# Side-chain changes in a minibinder against the plasmid transfer protein TraF

Target, bacterial TraF: MSRFQRLTKYVAIGGGAALLLAGAAYLAGAKVNTTKSIPVGLYWKSNAPVEKGAYVMFCPPQVGVFSDAKERGYIAGGFCPGDYGYMMKRVLAAKGDEVAITDAGVRVNGGLLPHSALIKADPSGRPLPRYQSDSYTLGTAEVLLMSDVSDTSFDGRYFGPVNRSQIITVIRPVLTW

Starting binder, 66 residues: QNYRKMRKDFFNYFEKKFGDDPELRRQYDEIREKYGGSDSDTDVEENADYLREYDALAKDMIRQMQ

Predicted complex (target, then binder):
Amino acid sequence: MSRFQRLTKYVAIGGGAALLLAGAAYLAGAKVNTTKSIPVGLYWKSNAPVEKGAYVMFCPPQVGVFSDAKERGYIAGGFCPGDYGYMMKRVLAAKGDEVAITDAGVRVNGGLLPHSALIKADPSGRPLPRYQSDSYTLGTAEVLLMSDVSDTSFDGRYFGPVNRSQIITVIRPVLTW
Amino acid sequence: QNYRKMRKDFFNYFEKKFGDDPELRRQYDEIREKYGGSDSDTDVEENADYLREYDALAKDMIRQMQ
Repeated sequence: MSRFQRLTKYVAIGGGAALLLAGAAYLAGAKVNTTKSIPVGLYWKSNAPVEKGAYVMFCPPQVGVFSDAKERGYIAGGFCPGDYGYMMKRVLAAKGDEVAITDAGVRVNGGLLPHSALIKADPSGRPLPRYQSDSYTLGTAEVLLMSDVSDTSFDGRYFGPVNRSQIITVIRPVLTW
Repeated sequence: QNYRKMRKDFFNYFEKKFGDDPELRRQYDEIREKYGGSDSDTDVEENADYLREYDALAKDMIRQMQ
């Protein structure tokens, strides 16, 4: 066996093993986030309850604001109902929390959330939706899904709370940056 | 149309909202190198090229909103 044939064999075996390991990790619950809406990196699915502070994967509801968002590219295609892709956000308000959404940002129980100010238009100049509300208290099935690290996240600052039934799983950060 | 002003306004918007994303920064730097110093308000083909590349970058910026 030539040096070239040995090198080709080792590269093929190494590549095949890496693909098997990645597939096994995915089936075991590994989730990768590549956008800045939550810290970029590796997460793992968890059976932890949906609580304020948790990172979650959810399916966007099939209502008008999410239909427009899918068309504009704020939501990817995928395996959710309506061919929507999963979104990954953080639960920043839940049942019993008082929420107010204004241009200056989102307040939860009077506290302004970081990086939550509304932007008027997307990078293409299209107006972003405005879910403005007086202060109100979230019901038992409601969650506010947000980024707390991105000024440009498409999240609950624009579409308001969603029903917690839209959440597929809690995810926990493993290695993020 | 004043394409020089439009390009400068876009470059400022990017720096304020997206400038620290490494992948978007790379795409932005390519557009800025091609069009950022150009005195080409009357060059129809260059302005069409700019608009196509701008649209591609805007789509990637929009993906980062996901």

The site on TraF consists mostly of loops, including T34 to S37, G73 to A76, the stretch from I119 to L128, and T152 to F154. The starting binder meets it with helix 1 (Y13, K17, F18), the following loop (D20, D21), helix 3 (Y54, A58 and M61 to M65) and its terminal residue, Q66. Every structure and every effect on binding described here comes from computation, not experiment. Each design is made from the best design so far and compared with it.

## Q66->V

For binding to the target, Q66->V is predicted to be detrimental. The binder's Q66 hydrogen-bonds through its backbone to target T35 and S37, donates a side-chain hydrogen bond to the backbone of target G73, and packs against target Y74 and A76. Valine keeps the backbone bonds and the Y74 contact but loses G73 and A76. The bonds from binder R63 to target T34 and from binder Q64 to the backbone of target K36 also disappear. A short, nonpolar branch probably cannot replace the reach and amide group of glutamine, so Q66 stays.

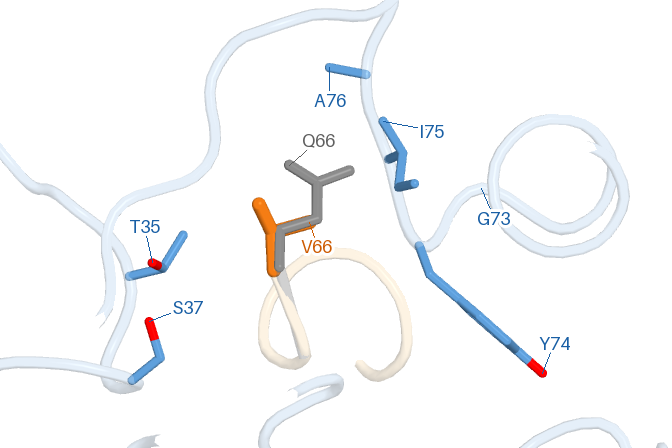
Q66->V beside target T35, S37 and G73 to A76, with the old side chain in gray, the new one in orange and target residues in blue. Each close-up shows one of several predicted models, with close polar atoms joined by dashes; the text counts only contacts that most of the models share.

## Q66->Y

Following Q66->Y, the modelled complex is less stable, and the change is dropped. The variant has no reliable placement on the target, so its contacts cannot be read. Tyrosine can form hydrogen bonds, but its rigid ring is unlikely to put a donor where the glutamine amide meets target G73.

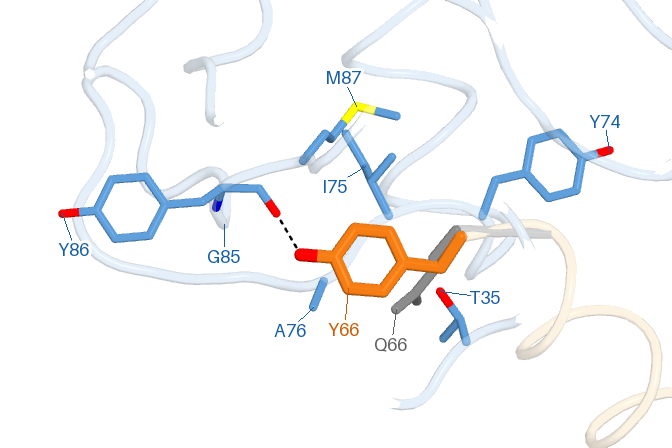
Q66->Y with target T35, Y74 to A76 and G85 to M87.

## M65->F

In the M65->F variant, the predicted bond with the target is far weaker than in the best design so far, which is retained. Binder M65 lies among target Y74, D122, P123, L128 and F154, while its backbone hydrogen-bonds to target S37 and to the backbone of F154. With phenylalanine, the binder's position becomes uncertain. Both side chains are hydrophobic, which suggests that a flat ring does not fit the space a flexible methionine occupies.

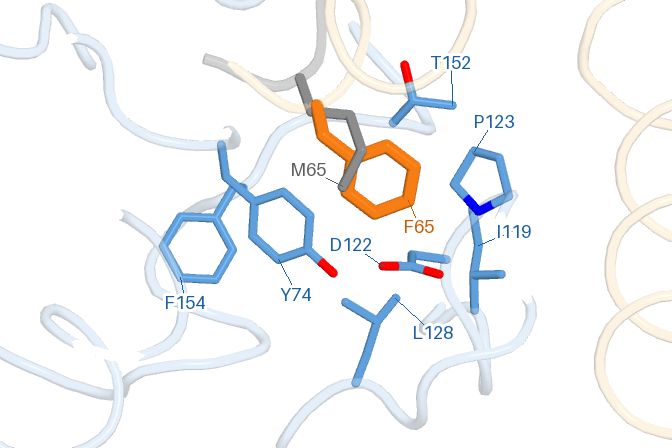
M65->F among target Y74, D122, P123, L128 and F154.

## M61->F

M61->F is predicted to destabilize the complex and is not kept. Binder M61 rests against target P123. Phenylalanine keeps that contact and adds target T152, but binder Y13 loses its own contact with P123. The ring may crowd the binder residues gathered around this proline, gaining surface at a neighbour's expense.

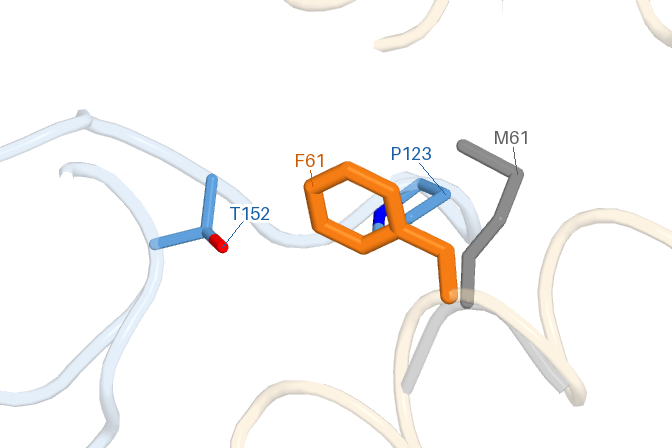
M61->F next to target P123 and T152.

## D21->Y

With D21->Y, predicted target binding is preserved at about the same level. Binder D21, in the loop after helix 1, touches target K36. Tyrosine does too, and it also hydrogen-bonds to target S150 and T152, while binder K17 gains a contact with target D151. However, binder R63 and Q64 lose their bonds to target T34 and K36. Gains and losses appear to cancel, and the starting design remains the best so far.

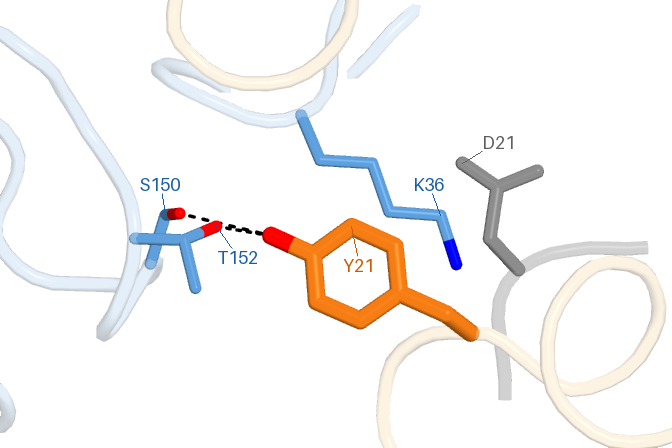
D21->Y with target K36, S150 and T152.

## M65->Y

M65->Y is predicted to be strongly detrimental to binding and is set aside. The methionine's packing between target Y74, P123, L128 and F154 gives way to a complex that cannot be modelled with confidence. Tyrosine presumably shares the shape problem of phenylalanine and also brings a hydroxyl into largely nonpolar surroundings.

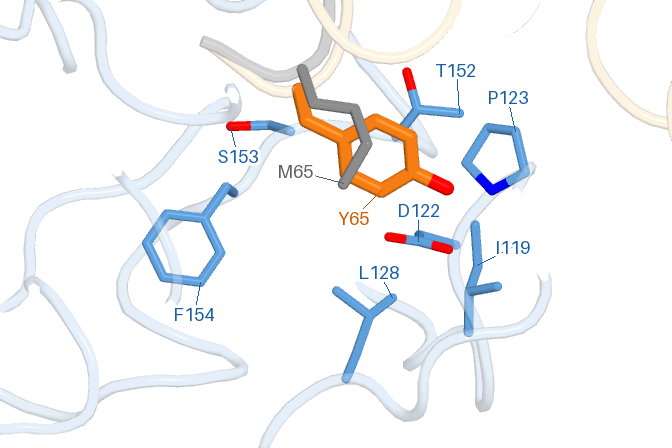
M65->Y among target D122, P123, L128 and T152 to F154.

## Y54->D

After Y54->D, the complex is expected to be less stable, so tyrosine stays. Binder Y54 hydrogen-bonds from helix 3 to the backbone of target P123, and the variant has no dependable binding geometry. Aspartate is much shorter and cannot donate to a backbone carbonyl. Its negative charge may also be unwelcome near a loop that carries target D122, although these explanations cannot be separated here.

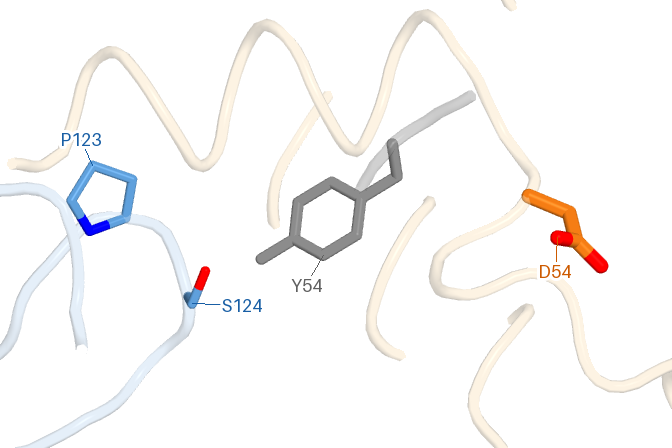
Y54->D near target P123 and S124, with the variant laid onto the earlier design's pose.

## A58->R/M65->A

The A58->R/M65->A variant is predicted to bind far more weakly than the best design so far and is discarded. Binder A58, which touches target P123, becomes long and charged, while position 65 loses most of the side chain that reaches target Y74, L128 and F154. No trustworthy arrangement emerges. An emptied pocket is a plausible cause, but the arginine may contribute too.

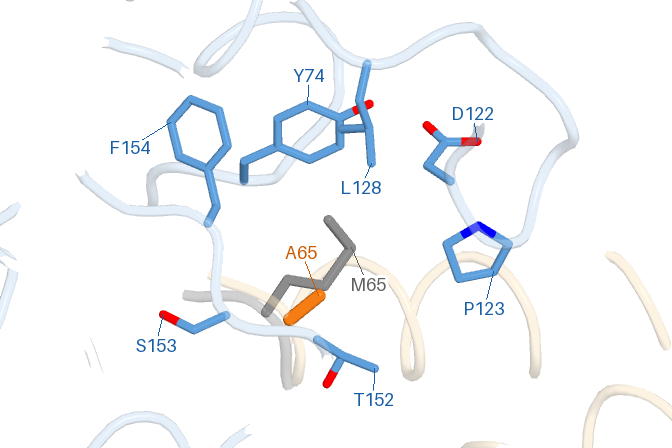
M65->A among target Y74, P123, L128 and F154, with the variant laid onto the earlier design's pose.

## R63->M/M65->I

In the model, R63->M/M65->I greatly destabilizes the complex, and neither change is kept. Methionine lacks the polar group with which binder R63 bonds to target T34. Isoleucine at binder position 65 remains hydrophobic but branches close to the backbone. The variant's placement is uncertain, and this pair alone does not show which change matters more.

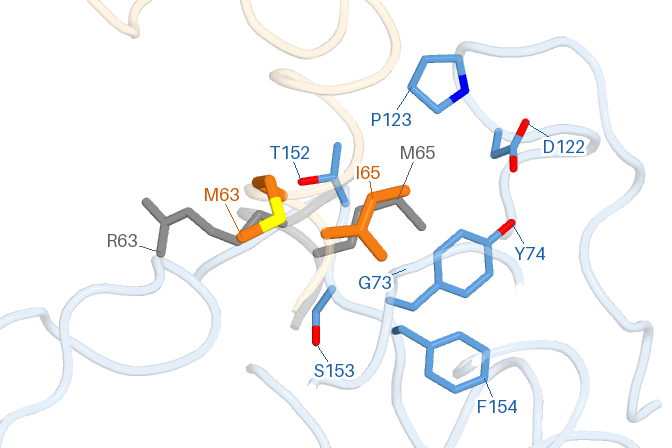
M65->I and R63->M with target G73, Y74, D122, P123 and T152 to F154.

## M61->F/Q66->Y

For M61->F/Q66->Y, computed target binding is sharply diminished, and the pair is dropped. Rings replace both the binder methionine against target P123 and the binder glutamine that bonds to target G73, leaving no well-defined complex. Each change is unfavourable alone, and their penalties seem to accumulate.

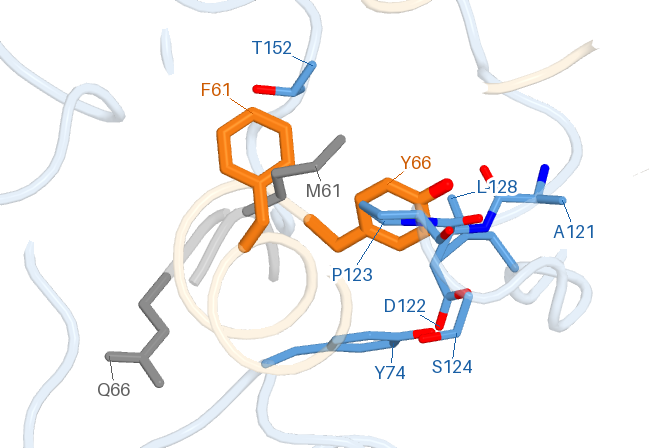
Q66->Y and M61->F with target Y74, A121 to S124, L128 and T152, with the variant laid onto the earlier design's pose.

## M65->I

On its own, M65->I is predicted to be highly detrimental, so methionine is retained. Again the binder finds no clear position on the target. This change therefore suffices for a large loss without R63->M. Isoleucine resembles methionine in size and hydrophobicity, which suggests that the space between target Y74, P123 and F154 requires a long, unbranched chain.

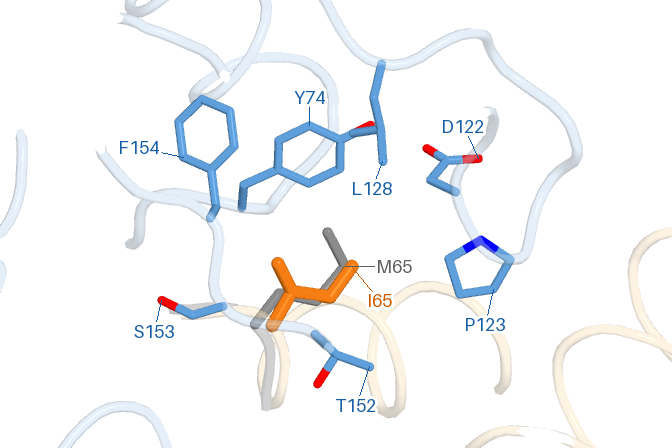
M65->I among target Y74, D122, P123, L128 and F154.

## F18->I/M65->S

Following F18->I/M65->S, the predicted complex is much less stable, and both changes are abandoned. Binder F18 packs against target P123 and T152, and isoleucine offers less surface for that role. Serine at binder position 65 is too small and polar to imitate methionine. The result fits the other replacements of M65, but with no reliable structure and no single change at F18, the share of each is unknown.

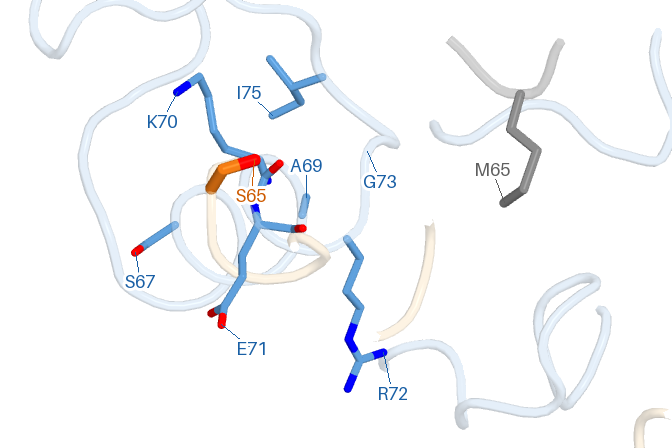
M65->S with target S67, A69 to G73 and I75, with the variant laid onto the earlier design's pose.

## A58->Q/M65->F

In the A58->Q/M65->F variant, the modelled bond with the target is weaker than in the best design so far, which stands. Glutamine lengthens the binder side chain facing target P123, and phenylalanine again replaces the methionine beside target F154. The loss is smaller than with M65->F alone, hinting that glutamine compensates in part, but the geometry is too uncertain to show how.

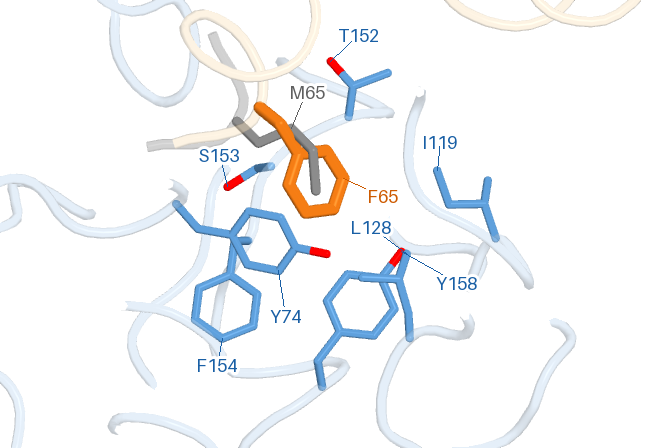
M65->F with target Y74, I119, L128, T152 to F154 and Y158.

## A58->Q

A58->Q alone is predicted to stabilize the complex, and it becomes the best design so far. Alanine touches only target P123, whereas glutamine packs against P123 and S124 and hydrogen-bonds to S124. Binder Y13 gains a contact with target D122, and binder Y54 loses its bond to the P123 backbone. Glutamine probably suits this loop because its methylene groups can lie against the proline while its amide reaches a polar partner.

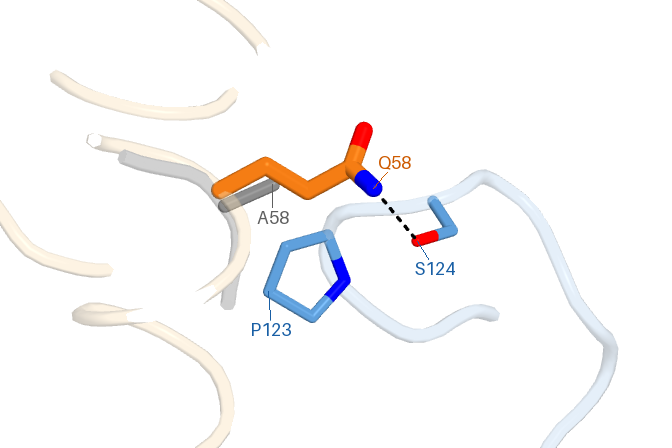
A58->Q beside target P123 and S124.

## R63->F/M65->I

With R63->F/M65->I added to the Q58 design, predicted target binding is greatly diminished, and the pair is not carried forward. In that design, binder R63 only grazes target T35, while binder M65 still sits among target Y74, D122, P123, L128 and F154. The variant cannot be placed with confidence. Given its earlier effect, isoleucine is the likely cause, and little can be concluded about phenylalanine at position 63.

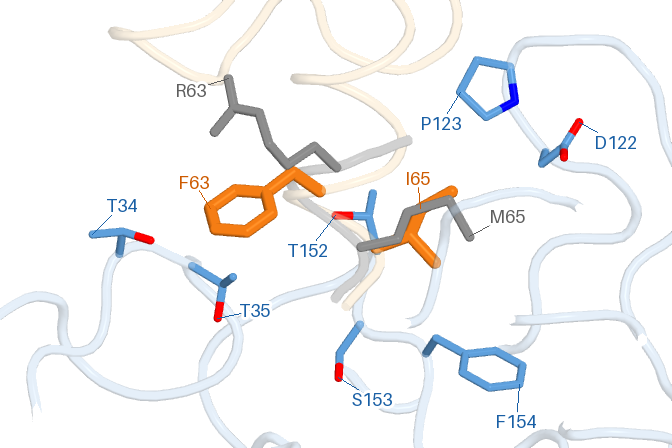
M65->I and R63->F with target T34, T35, D122, P123 and T152 to F154.

## Q1->P/K17->Y

For binding to the target, Q1->P/K17->Y is predicted to be beneficial, and both changes join Q58 in the best design so far. Binder position 1 makes no lasting target contact before or after. At binder position 17, lysine and tyrosine both pack against target I119, and an aromatic ring may be the better partner for that nonpolar side chain. Elsewhere, binder D21 forms a salt bridge with target K36, and binder M65 gains a contact with target T152. Neither change is tested alone, so the gain belongs to the pair.

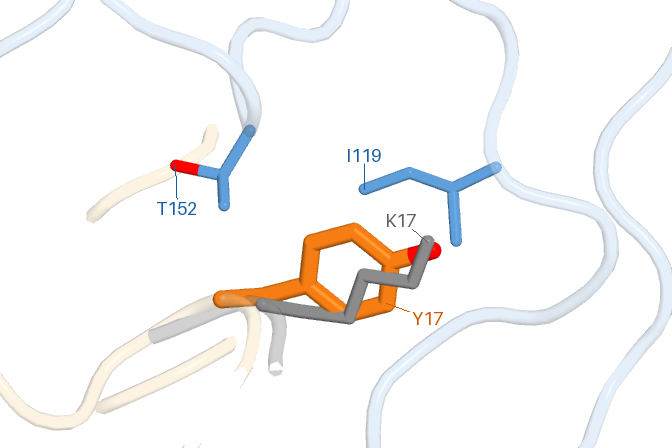
K17->Y next to target I119 and T152.

## G37->D/Y54->R

Following G37->D/Y54->R, the computed complex is more stable, and both changes are kept. Neither the binder's loop position 37 nor its helix position 54 touches the target consistently, before or after. Binder Q58 is now seen packing against target P123, while binder M65 loses target L128 and T152. These contacts do not explain the gain. Y54 had already lost its bond to the target, which may be why it can be replaced here, and arginine also carries the opposite charge to the aspartate tried earlier.

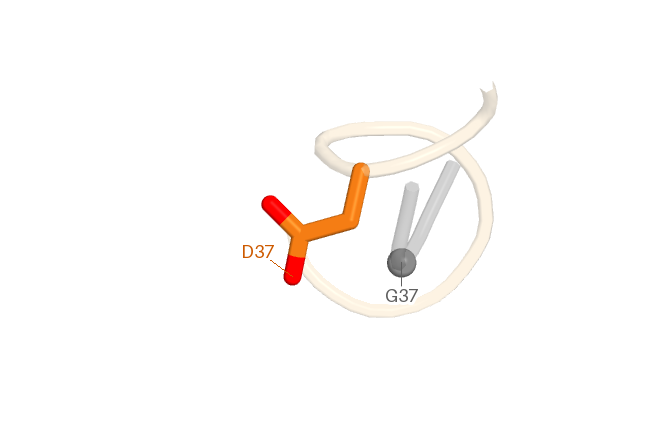
G37->D, with no target residue close enough to be drawn.

## The resulting binder

Best design overall: PNYRKMRKDFFNYFEKYFGDDPELRRQYDEIREKYGDSDSDTDVEENADYLRERDALQKDMIRQMQ

This design carries Q1->P/K17->Y/G37->D/Y54->R/A58->Q. It is predicted to bind far better than the start, and its interface is modelled with confidence. In the final model, binder Q58 hydrogen-bonds to the backbone of target P123 rather than to S124, and binder D21 touches target K36 without the salt bridge. Binder Y13 lies along target I119 and A121 to P123, bonding to the backbones of A121 and D122.

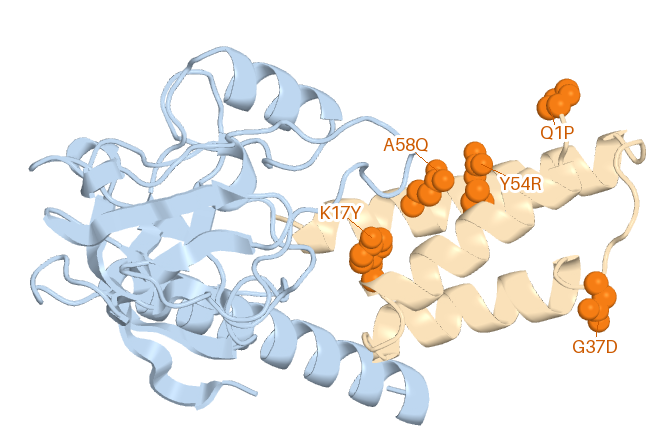
The final complex, with the target in pale blue, the binder in pale orange and the side chains that differ from the start as orange spheres.

## What the predictions favor

The predictions favor a binder that surrounds target P123, here with Y13, F18, Q58, M61, I62 and M65. Binder position 65 is the most sensitive of those changed, and it calls for a flexible, unbranched methionine against target Y74, P123 and F154. Glutamine suits binder position 66, where it reaches the backbone of target G73, and position 58, where it combines packing with a hydrogen bond to the P123 loop. Binder R63 and Q64 add polar links to target T34 and K36. Tyrosine at binder position 17 is compatible with target I119, although it is supported only as part of a pair, as are P1, D37 and R54.

The changes to avoid in the binder are rings or isoleucine at position 65, and probably small residues there as well, along with valine or tyrosine at 66, phenylalanine at 61 and, at least in the starting design, aspartate at 54. As positions 21 and 61 show, added contacts need not improve predicted binding when existing ones are lost elsewhere.